Biochemist: An arginine on a loop of the target, a CS domain-containing protein from Plakobranchidae, meets two helices of a 71-residue minibinder at once.

The target sequence is MTDKSGYKVLKRYLEASVPKSSLNQKVVTIELCCDKLEPSENRFLPKNGTCDVKFFPDCQSLQVDLVLKDREEMTKTKYTYKVRQLPGRIVPQNCTWTVLEGKILIKLCKEEENEDWTLAVSERGVDQVGSDESS

The starting binder is QSEEEIIRAMLEQMKENFAEALKRDPENADKLLDIFLERIDKLAAKFGMQEYARLYNKYKEKMFDLFDEAQ

Structure prediction before any mutation:
């Protein structure tokens, strides 16, 4: 698919991994891998694109929309990562993200800091709403 | 004037300056885009405020749109 500016538009999903040691901590880390990602100097925006991270007011969901433009290849890749329901509630205003070489780090501040998400994540993954349930 | 209003005004001025630069020097549009995107990134690093990330993203998209229109 090509947009009005002549960019070939590609749509991708980000692959997530969660350091298991963070699952019983106050702050849970989600790593979103993206090989082409380069950070800007501010460390929350990519060098050649945009990064929008939403921690929703329901305190249980988040969405990442990353757009990378390659002007030489005339491609625009839109990456998406969604969590419709986390294992527990978070405090959106205390959650953050950082753009690093090849990945985005999401830091989730639990509302109930003593909750252990290990079992929930091992059984259902980060998103407690499985793809089977959404279909 | 709130900090957000100050940042938005600076970003709006950068956008207007980019549009004017594109009109004056269209053959260097790629270099101009890189310069103005870097200016946004430096502003964001100076203020260091992730809560304004959507504002920075919005103006980066405006810069891309202006660049694309000039092509």
């Amino acid at each position: 698919m090509t947009d009005k500016s002549g960019y070939k538009v590609l749509k991708r999903y980000l692959e997530a991994s969660v350091p298991k040691s963070s699952l019983n901590q106050k702050v849970v880390t989600i790593e979103l891998c993206c090989d082409k990602l380069e950070p800007s100097e501010n460390r929350f925006l990519p060098k050649n694109g945009t990064c929008d991270v939403k921690f929703f007011p329901d305190c249980q969901s988040l969405q990442v929309d990353l757009v990378l433009k390659d002007r030489e290849e005339m491609t625009k890749t839109k990456y998406t990562y969604k969590v419709r329901q986390l294992p527990g509630r978070i405090v959106p205003q205390n959650c953050t993200w950082t753009v690093l070489e090849g990945k985005i780090l999401i830091k989730l501040c639990k509302e109930e800091e003593n909750e252990d998400w290990t079992l929930a994540v091992s059984e259902r993954g980060v998103d407690q709403v499985g793809s089977d349930e959404s279909s | 004037q709130s900090e957000e209003e100050i940042i938005r005004a600076m970003l709006e001025q950068m956008k207007e300056n980019f549009a004017e630069a594109l009109k004056r020097d269209p053959e260097n549009a790629d270099k101009l885009l890189d310069i103005f995107l870097e200016r946004i990134d430096k502003l964001a690093a100076k203020f260091g405020m992730q809560e304004y990330a959507r504002l920075y993203n919005k103006y980066k998209e405006k810069m891309f749109d202006l660049f694309d229109e000039a092509q």

What surrounds that arginine?

Structural biologist: Target Arg71 lies against binder Asp30, Leu33, Asp34 and Phe67. Elsewhere, the binder's second and third helices cover target Asn42, Phe44, Thr50 and Trp97. Every structure and outcome here is a computed prediction, untested by experiment.

Biochemist: The first round gives the binder asparagine in place of Asp41, glutamine in place of Phe64 and arginine in place of Phe67. Asp41 hydrogen-bonds to target Asn42, while the phenylalanines rest against target Gly49, Lys69 and Arg71. Is that tolerated?

Structural biologist: No, predicted affinity is lost. No reliable bound arrangement emerges, and the three changes can't be judged separately.

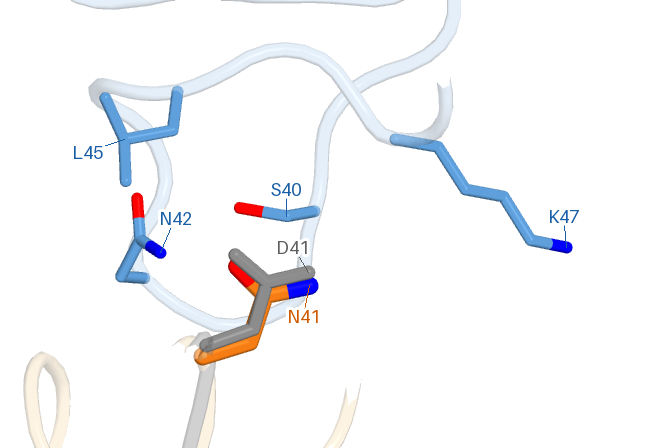
Asparagine in place of Asp41, overlaid on the earlier pose, with the old side chain gray, the new one orange and target Ser40, Asn42, Leu45 and Lys47 blue. Here and below, any dashes link polar atoms that lie close in one sampled model; a bond that most other predictions lack is treated as absent in the text.

Biochemist: Take glycine in place of Glu38, methionine in place of Glu61 and tryptophan in place of Phe64. The originals sit by target Glu41, Thr50 and Lys69, respectively. Better, worse or the same?

Structural biologist: Worse, by prediction, with the binder's placement uncertain. Glycine may loosen the second helix, or tryptophan may be too bulky.

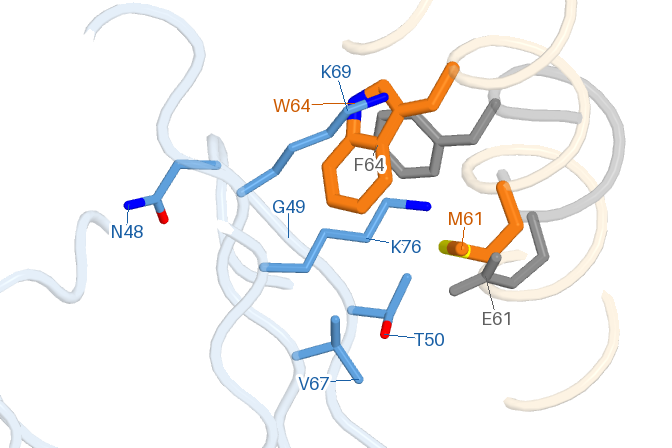
Tryptophan in place of Phe64 and methionine in place of Glu61, near target Gly49, Thr50 and Lys69.

Biochemist: Binder Asp30, on the second helix, makes a salt bridge and a backbone hydrogen bond with target Arg71. Predict the consequence of glutamate in its place.

Structural biologist: Probably weaker engagement. There is no dependable complex to inspect, but the charge is conserved, so the extra length may be the difficulty.

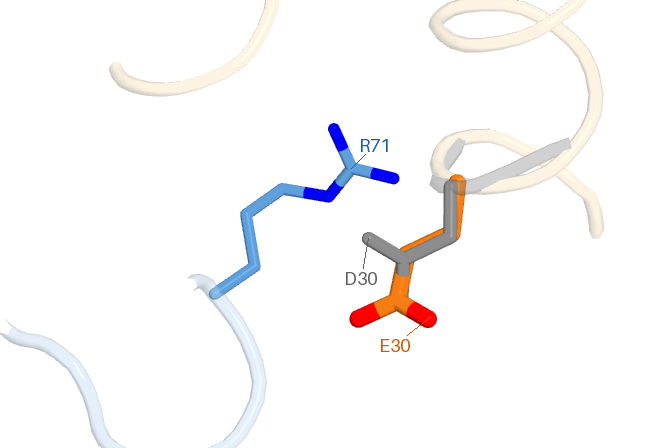
Glutamate in place of Asp30, beside target Arg71.

Biochemist: On the third helix, Asn57 touches target Thr50 and hydrogen-bonds to the backbone of target Cys51. Does glutamine in its place reduce affinity?

Structural biologist: Yes, modelled affinity falls, and the docking becomes uncertain. A strand's backbone is a fairly rigid partner, so a longer amide may overshoot it.

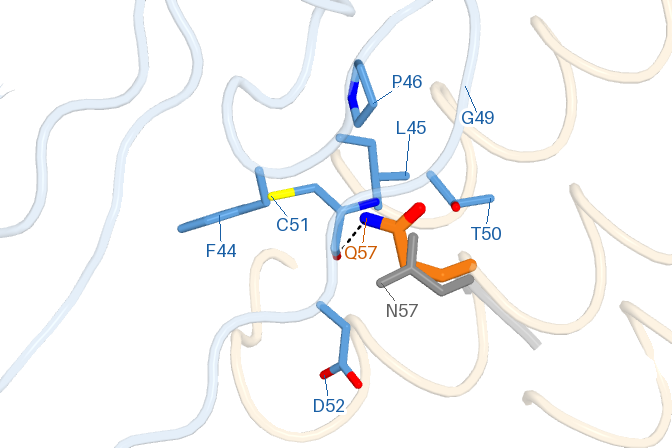
Glutamine in place of Asn57, near target Thr50, Cys51 and Asp52.

Biochemist: Next come valine in place of Leu33, proline in place of Ala45 and histidine in place of Asp68. The originals contact target Arg71, Asn42 and Lys69, respectively. Is binding worse or better?

Structural biologist: Predicted to be worse, without a convincing complex. Proline could distort the second helix, and histidine gives up a negative charge, but neither is isolated here.

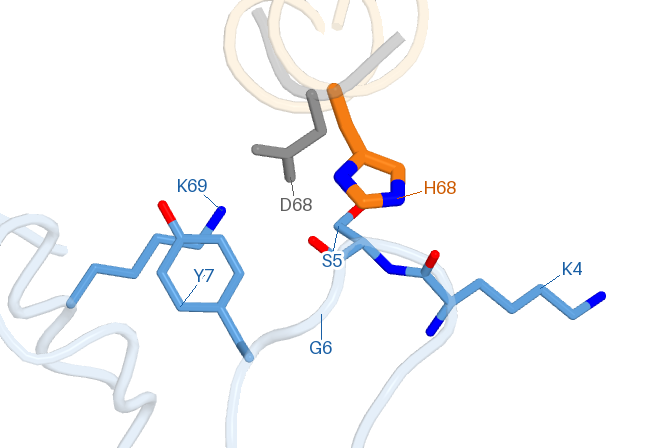
Histidine in place of Asp68, overlaid on the earlier pose near target Ser5, Tyr7 and Lys69.

Biochemist: Binder Asp68 touches target Ser5 and forms a salt bridge with target Lys69. Is asparagine in its place tolerated?

Structural biologist: No, affinity is expected to drop, and the binder finds no clear position. Asparagine is nearly the same size, which suggests that the charge matters.

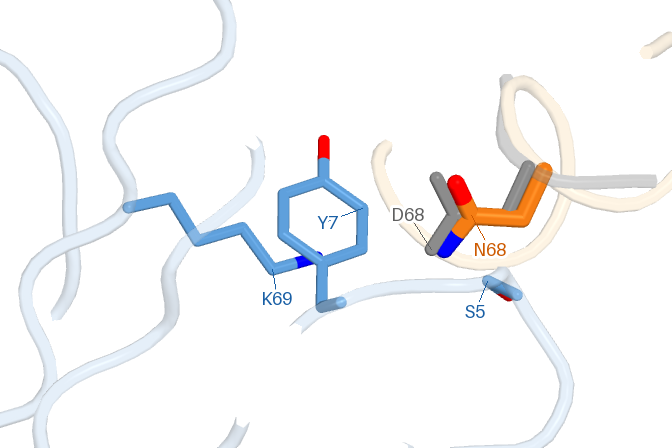
Asparagine in place of Asp68, overlaid on the earlier pose near target Ser5, Tyr7 and Lys69.

Biochemist: Is glutamate in place of Asn57, the partner of target Cys51, better, worse or the same?

Structural biologist: Worse in the prediction, again with no trustworthy arrangement. Glutamate is as long as glutamine, and its charged side chain cannot donate a hydrogen bond. Both results suggest that a short amide suits this spot.

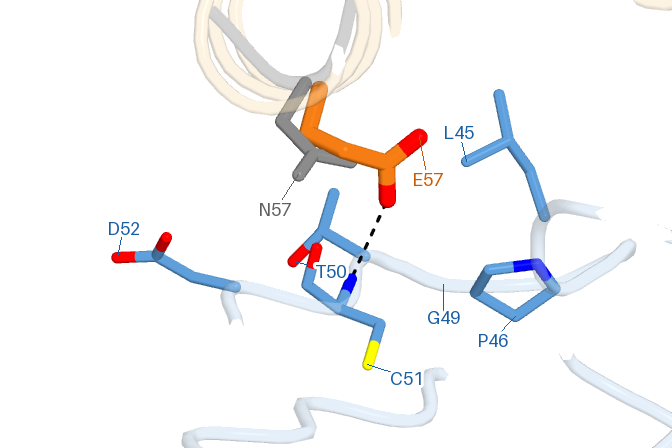
Glutamate in place of Asn57, near target Thr50, Cys51 and Asp52.

Biochemist: Still from the starting binder, take asparagine in place of Asp30, serine in place of Ala45 and isoleucine in place of Lys60. Asp30 pairs with target Arg71, Ala45 touches target Asn42, and Lys60 hydrogen-bonds to the backbone of target Pro46 and Gly49. What do you predict?

Structural biologist: Probably far stronger engagement, and this becomes the working design. Asn30 hydrogen-bonds to target Arg71, Ser45 meets target Phe44, and Ile60 lies against target Thr50. Binder Asp41 gains hydrogen bonds to target Ser40 and Asn42, though binder Arg54 loses its salt bridge with target Asp52. Compact nonpolar packing may serve better than a flexible lysine, but no single change can claim the gain.

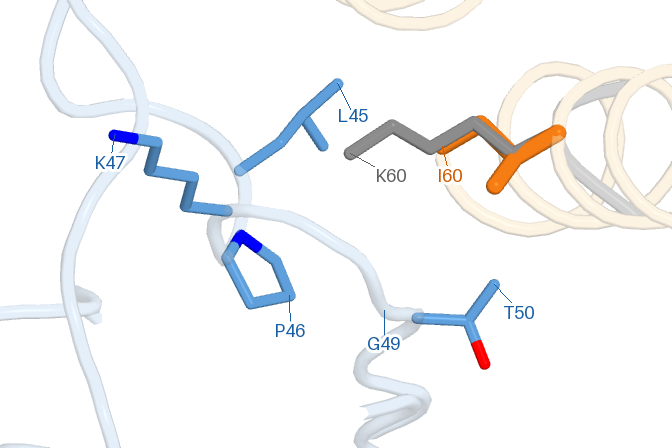
Isoleucine in place of Lys60, near target Pro46, Gly49 and Thr50.

Biochemist: Binder Ile40, on the second helix, only grazes target Leu45. Does leucine in its place reduce affinity?

Structural biologist: Yes, predicted affinity is lower. Leucine makes the same marginal contact, while binder Glu38 and Asp41 lose hydrogen bonds to the backbone of target Glu41 and Leu45. The effect may be indirect.

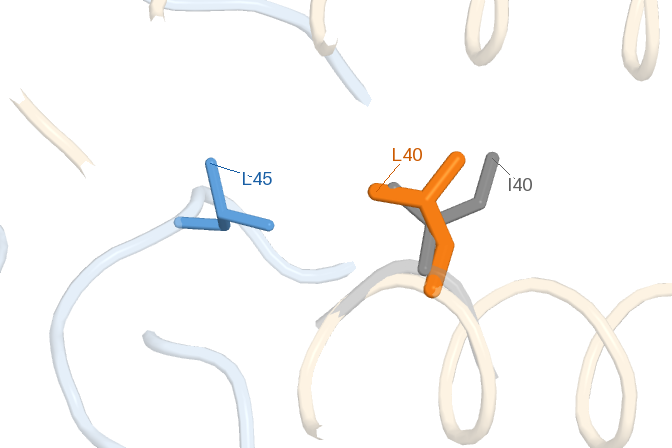
Leucine in place of Ile40, beside target Leu45.

Biochemist: Now combine leucine in place of Ile40 with isoleucine in place of Leu33 and arginine in place of Glu38. Leu33 leans on target Arg71, and Glu38 hydrogen-bonds to the backbone of target Glu41 despite their like charges. Worse or better?

Structural biologist: Far worse, as modelled, with no credible docking. Arginine looks complementary to the target's glutamate, but any benefit fails to show in this combination.

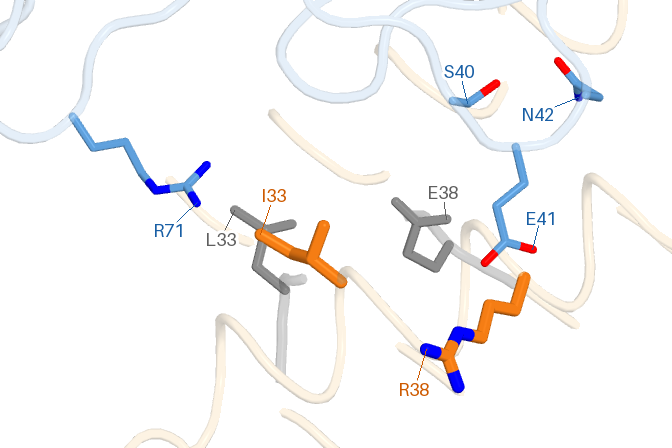
Arginine in place of Glu38 and isoleucine in place of Leu33, with target Ser40, Glu41, Asn42 and Arg71.

Biochemist: In the working design, Asp68 touches target Ser5, hydrogen-bonds to target Tyr7 and pairs with target Lys69. Is glutamate in its place tolerated?

Structural biologist: Yes, and predicted affinity even improves, so the change is kept. Glu68 retains those interactions and adds a hydrogen bond to target Ser5. Unlike asparagine or histidine, it preserves the negative charge, and its longer reach probably helps.

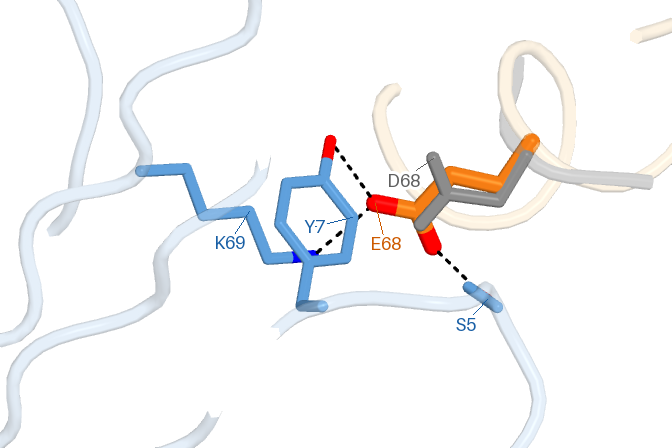
Glutamate in place of Asp68, with target Ser5, Tyr7 and Lys69.

Biochemist: Binder Ile60 rests on target Thr50. With arginine in its place, is binding better, worse or the same?

Structural biologist: Predicted to be far worse. Arginine touches target Leu45 and hydrogen-bonds to the backbone of target Pro46, Lys47 and Gly49, much as lysine did. Meanwhile binder Asp41 loses its hold on target Asn42. A long, charged side chain may engage this loop at the expense of contacts further along it.

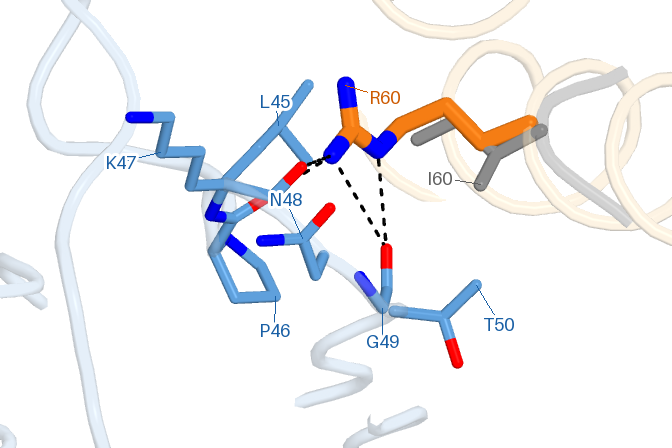
Arginine in place of Ile60, along target Leu45 through Thr50.

Biochemist: Consider tyrosine in place of Met49, proline in place of Glu61 and aspartate in place of Glu68. Met49, in a binder loop, contacts target Phe44 and Trp97; Glu61 brushes target Thr50; Glu68 holds target Ser5, Tyr7 and Lys69. What consequence do you expect?

Structural biologist: Probably far weaker engagement. Tyr49 keeps both aromatic partners and Pro61 meets target Thr50, but Asp68 lacks the contact with target Ser5, and binder Asn30 loses its backbone hydrogen bond with target Arg71. Undoing the glutamate plausibly costs something, and proline may strain the third helix.

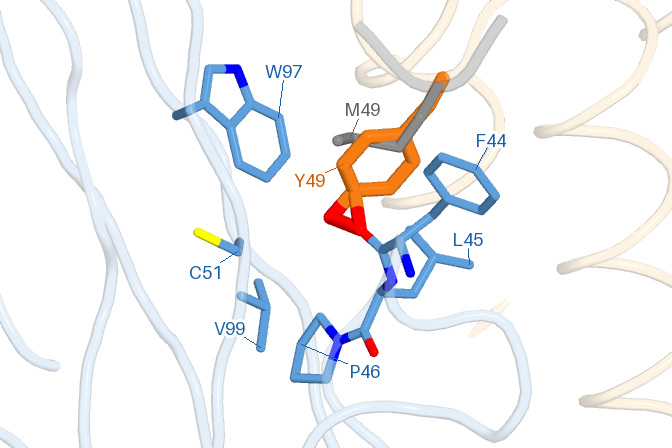
Tyrosine in place of Met49, near target Phe44 and Trp97.

Biochemist: This round has proline in place of Leu33, isoleucine in place of Lys42 and serine in place of Gln50. Leu33 touches target Arg71, Lys42 skims target Asn42, and Gln50 hydrogen-bonds to the backbone of target Cys95 and Trp97. Do they reduce affinity?

Structural biologist: Yes, computed affinity falls sharply, leaving no reliable complex. Proline may break the helix and serine may fall short of the strand, though their shares are unknown.

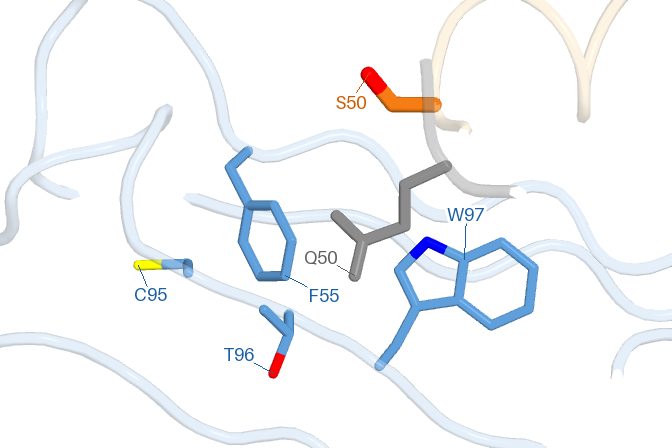
Serine in place of Gln50, overlaid on the earlier pose near target Cys95, Thr96 and Trp97.

Biochemist: What about serine in place of Glu38, aspartate in place of Ser45 and isoleucine in place of Asn57? The originals lie by target Glu41, Phe44 and Cys51, respectively. Is binding worse or better?

Structural biologist: Far worse, by prediction, and the placement is unresolved. Isoleucine cannot make asparagine's side-chain hydrogen bond, which fits the earlier rounds, but the other changes may contribute.

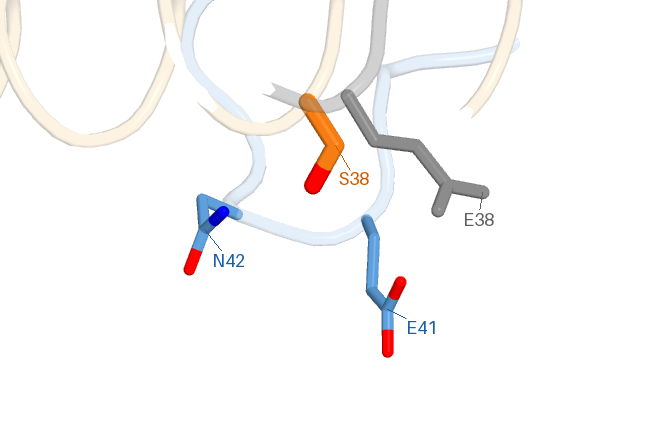
Serine in place of Glu38, overlaid on the earlier pose near target Glu41 and Asn42.

Biochemist: Is methionine in place of Ile60, against target Thr50, tolerated without loss of affinity?

Structural biologist: No, the predicted loss is large. Methionine makes only glancing contact with target Leu45, Pro46, Gly49 and Thr50, and binder Asp41 loses its hydrogen bond to the backbone of target Leu45. Being nonpolar seems insufficient: lysine, arginine and methionine all lack isoleucine's compact, branched shape.

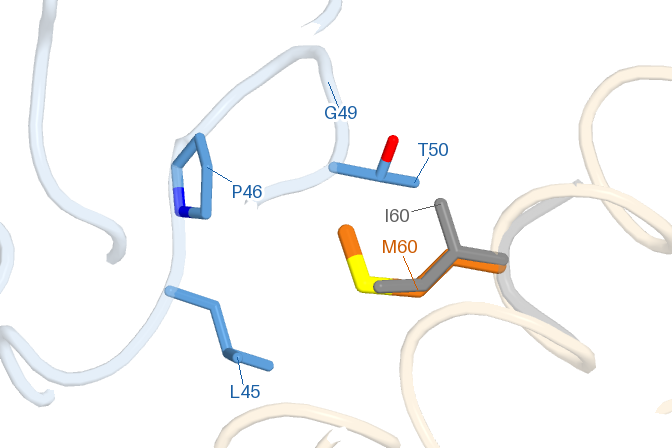
Methionine in place of Ile60, near target Leu45, Pro46, Gly49 and Thr50.

Biochemist: With Glu68 now in the working design, take leucine in place of Ile40, which scarcely reaches target Leu45. Better, worse or the same?

Structural biologist: Better, as predicted, and it is kept. Leu40 has no steady contact with the target. Binder Asp41 gains a hydrogen bond to the backbone of target Glu41 and loses one to target Leu45, while binder Ala44 meets target Asn42. These contacts don't explain why the same change fared worse earlier.

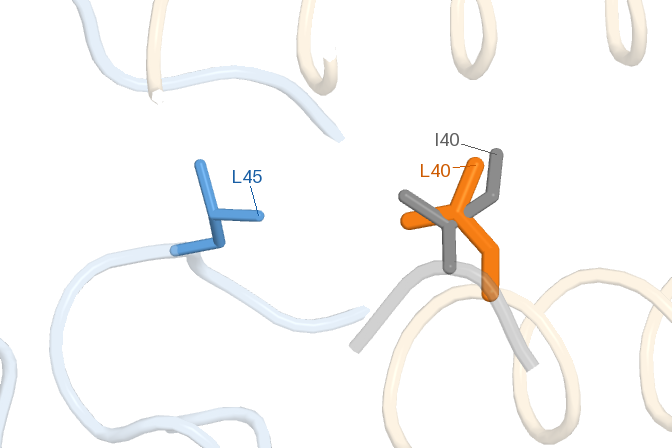
Leucine in place of Ile40, with target Leu45.

Biochemist: Which design is best overall?

Structural biologist: The one carrying Asn30, Leu40, Ser45, Ile60 and Glu68. It is predicted to bind far better than the start, with a confidently modelled interface.

Its sequence is QSEEEIIRAMLEQMKENFAEALKRDPENANKLLDIFLERLDKLASKFGMQEYARLYNKYIEKMFDLFEEAQ

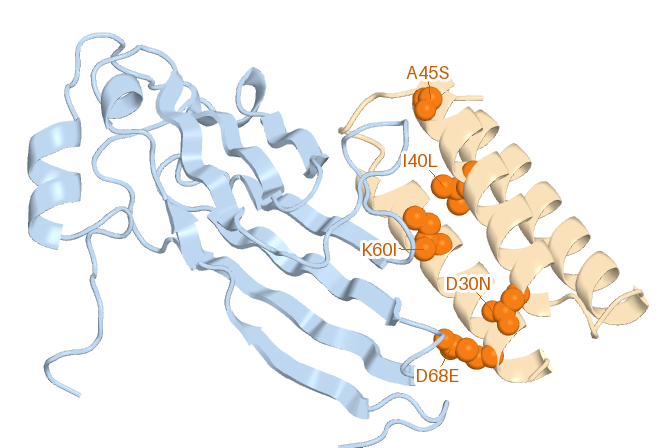
The final complex, with the target pale blue, the binder pale orange and side chains that differ from the start as orange spheres.

Biochemist: So what does this target want from a binder?

Structural biologist: The predictions most clearly favor three features on the binder's third helix: a short amide at 57 for the backbone of target Cys51, a compact, branched isoleucine at 60 against target Thr50, and glutamate at 68 to reach target Ser5, Tyr7 and Lys69.

The favored model also surrounds target Arg71 with a short polar residue at 30, an acid at 34 and nonpolar Leu33 and Phe67. Binder Asp41 and Ser45 hydrogen-bond to target Asn42, binder Gln50, Ala53 and Tyr56 cover the patch around target Phe44 and Trp97, and binder Phe64 lies against target Lys69, though the separate contributions are less certain.

The predictions argue against longer side chains at 30 and 57, long flexible ones at 60 and removing the charge at 68. Helical prolines look risky too, although they appear only alongside other changes. And a peripheral change such as leucine at 40 is favored in one background and disfavored in another, so it needs judging in the design that will carry it.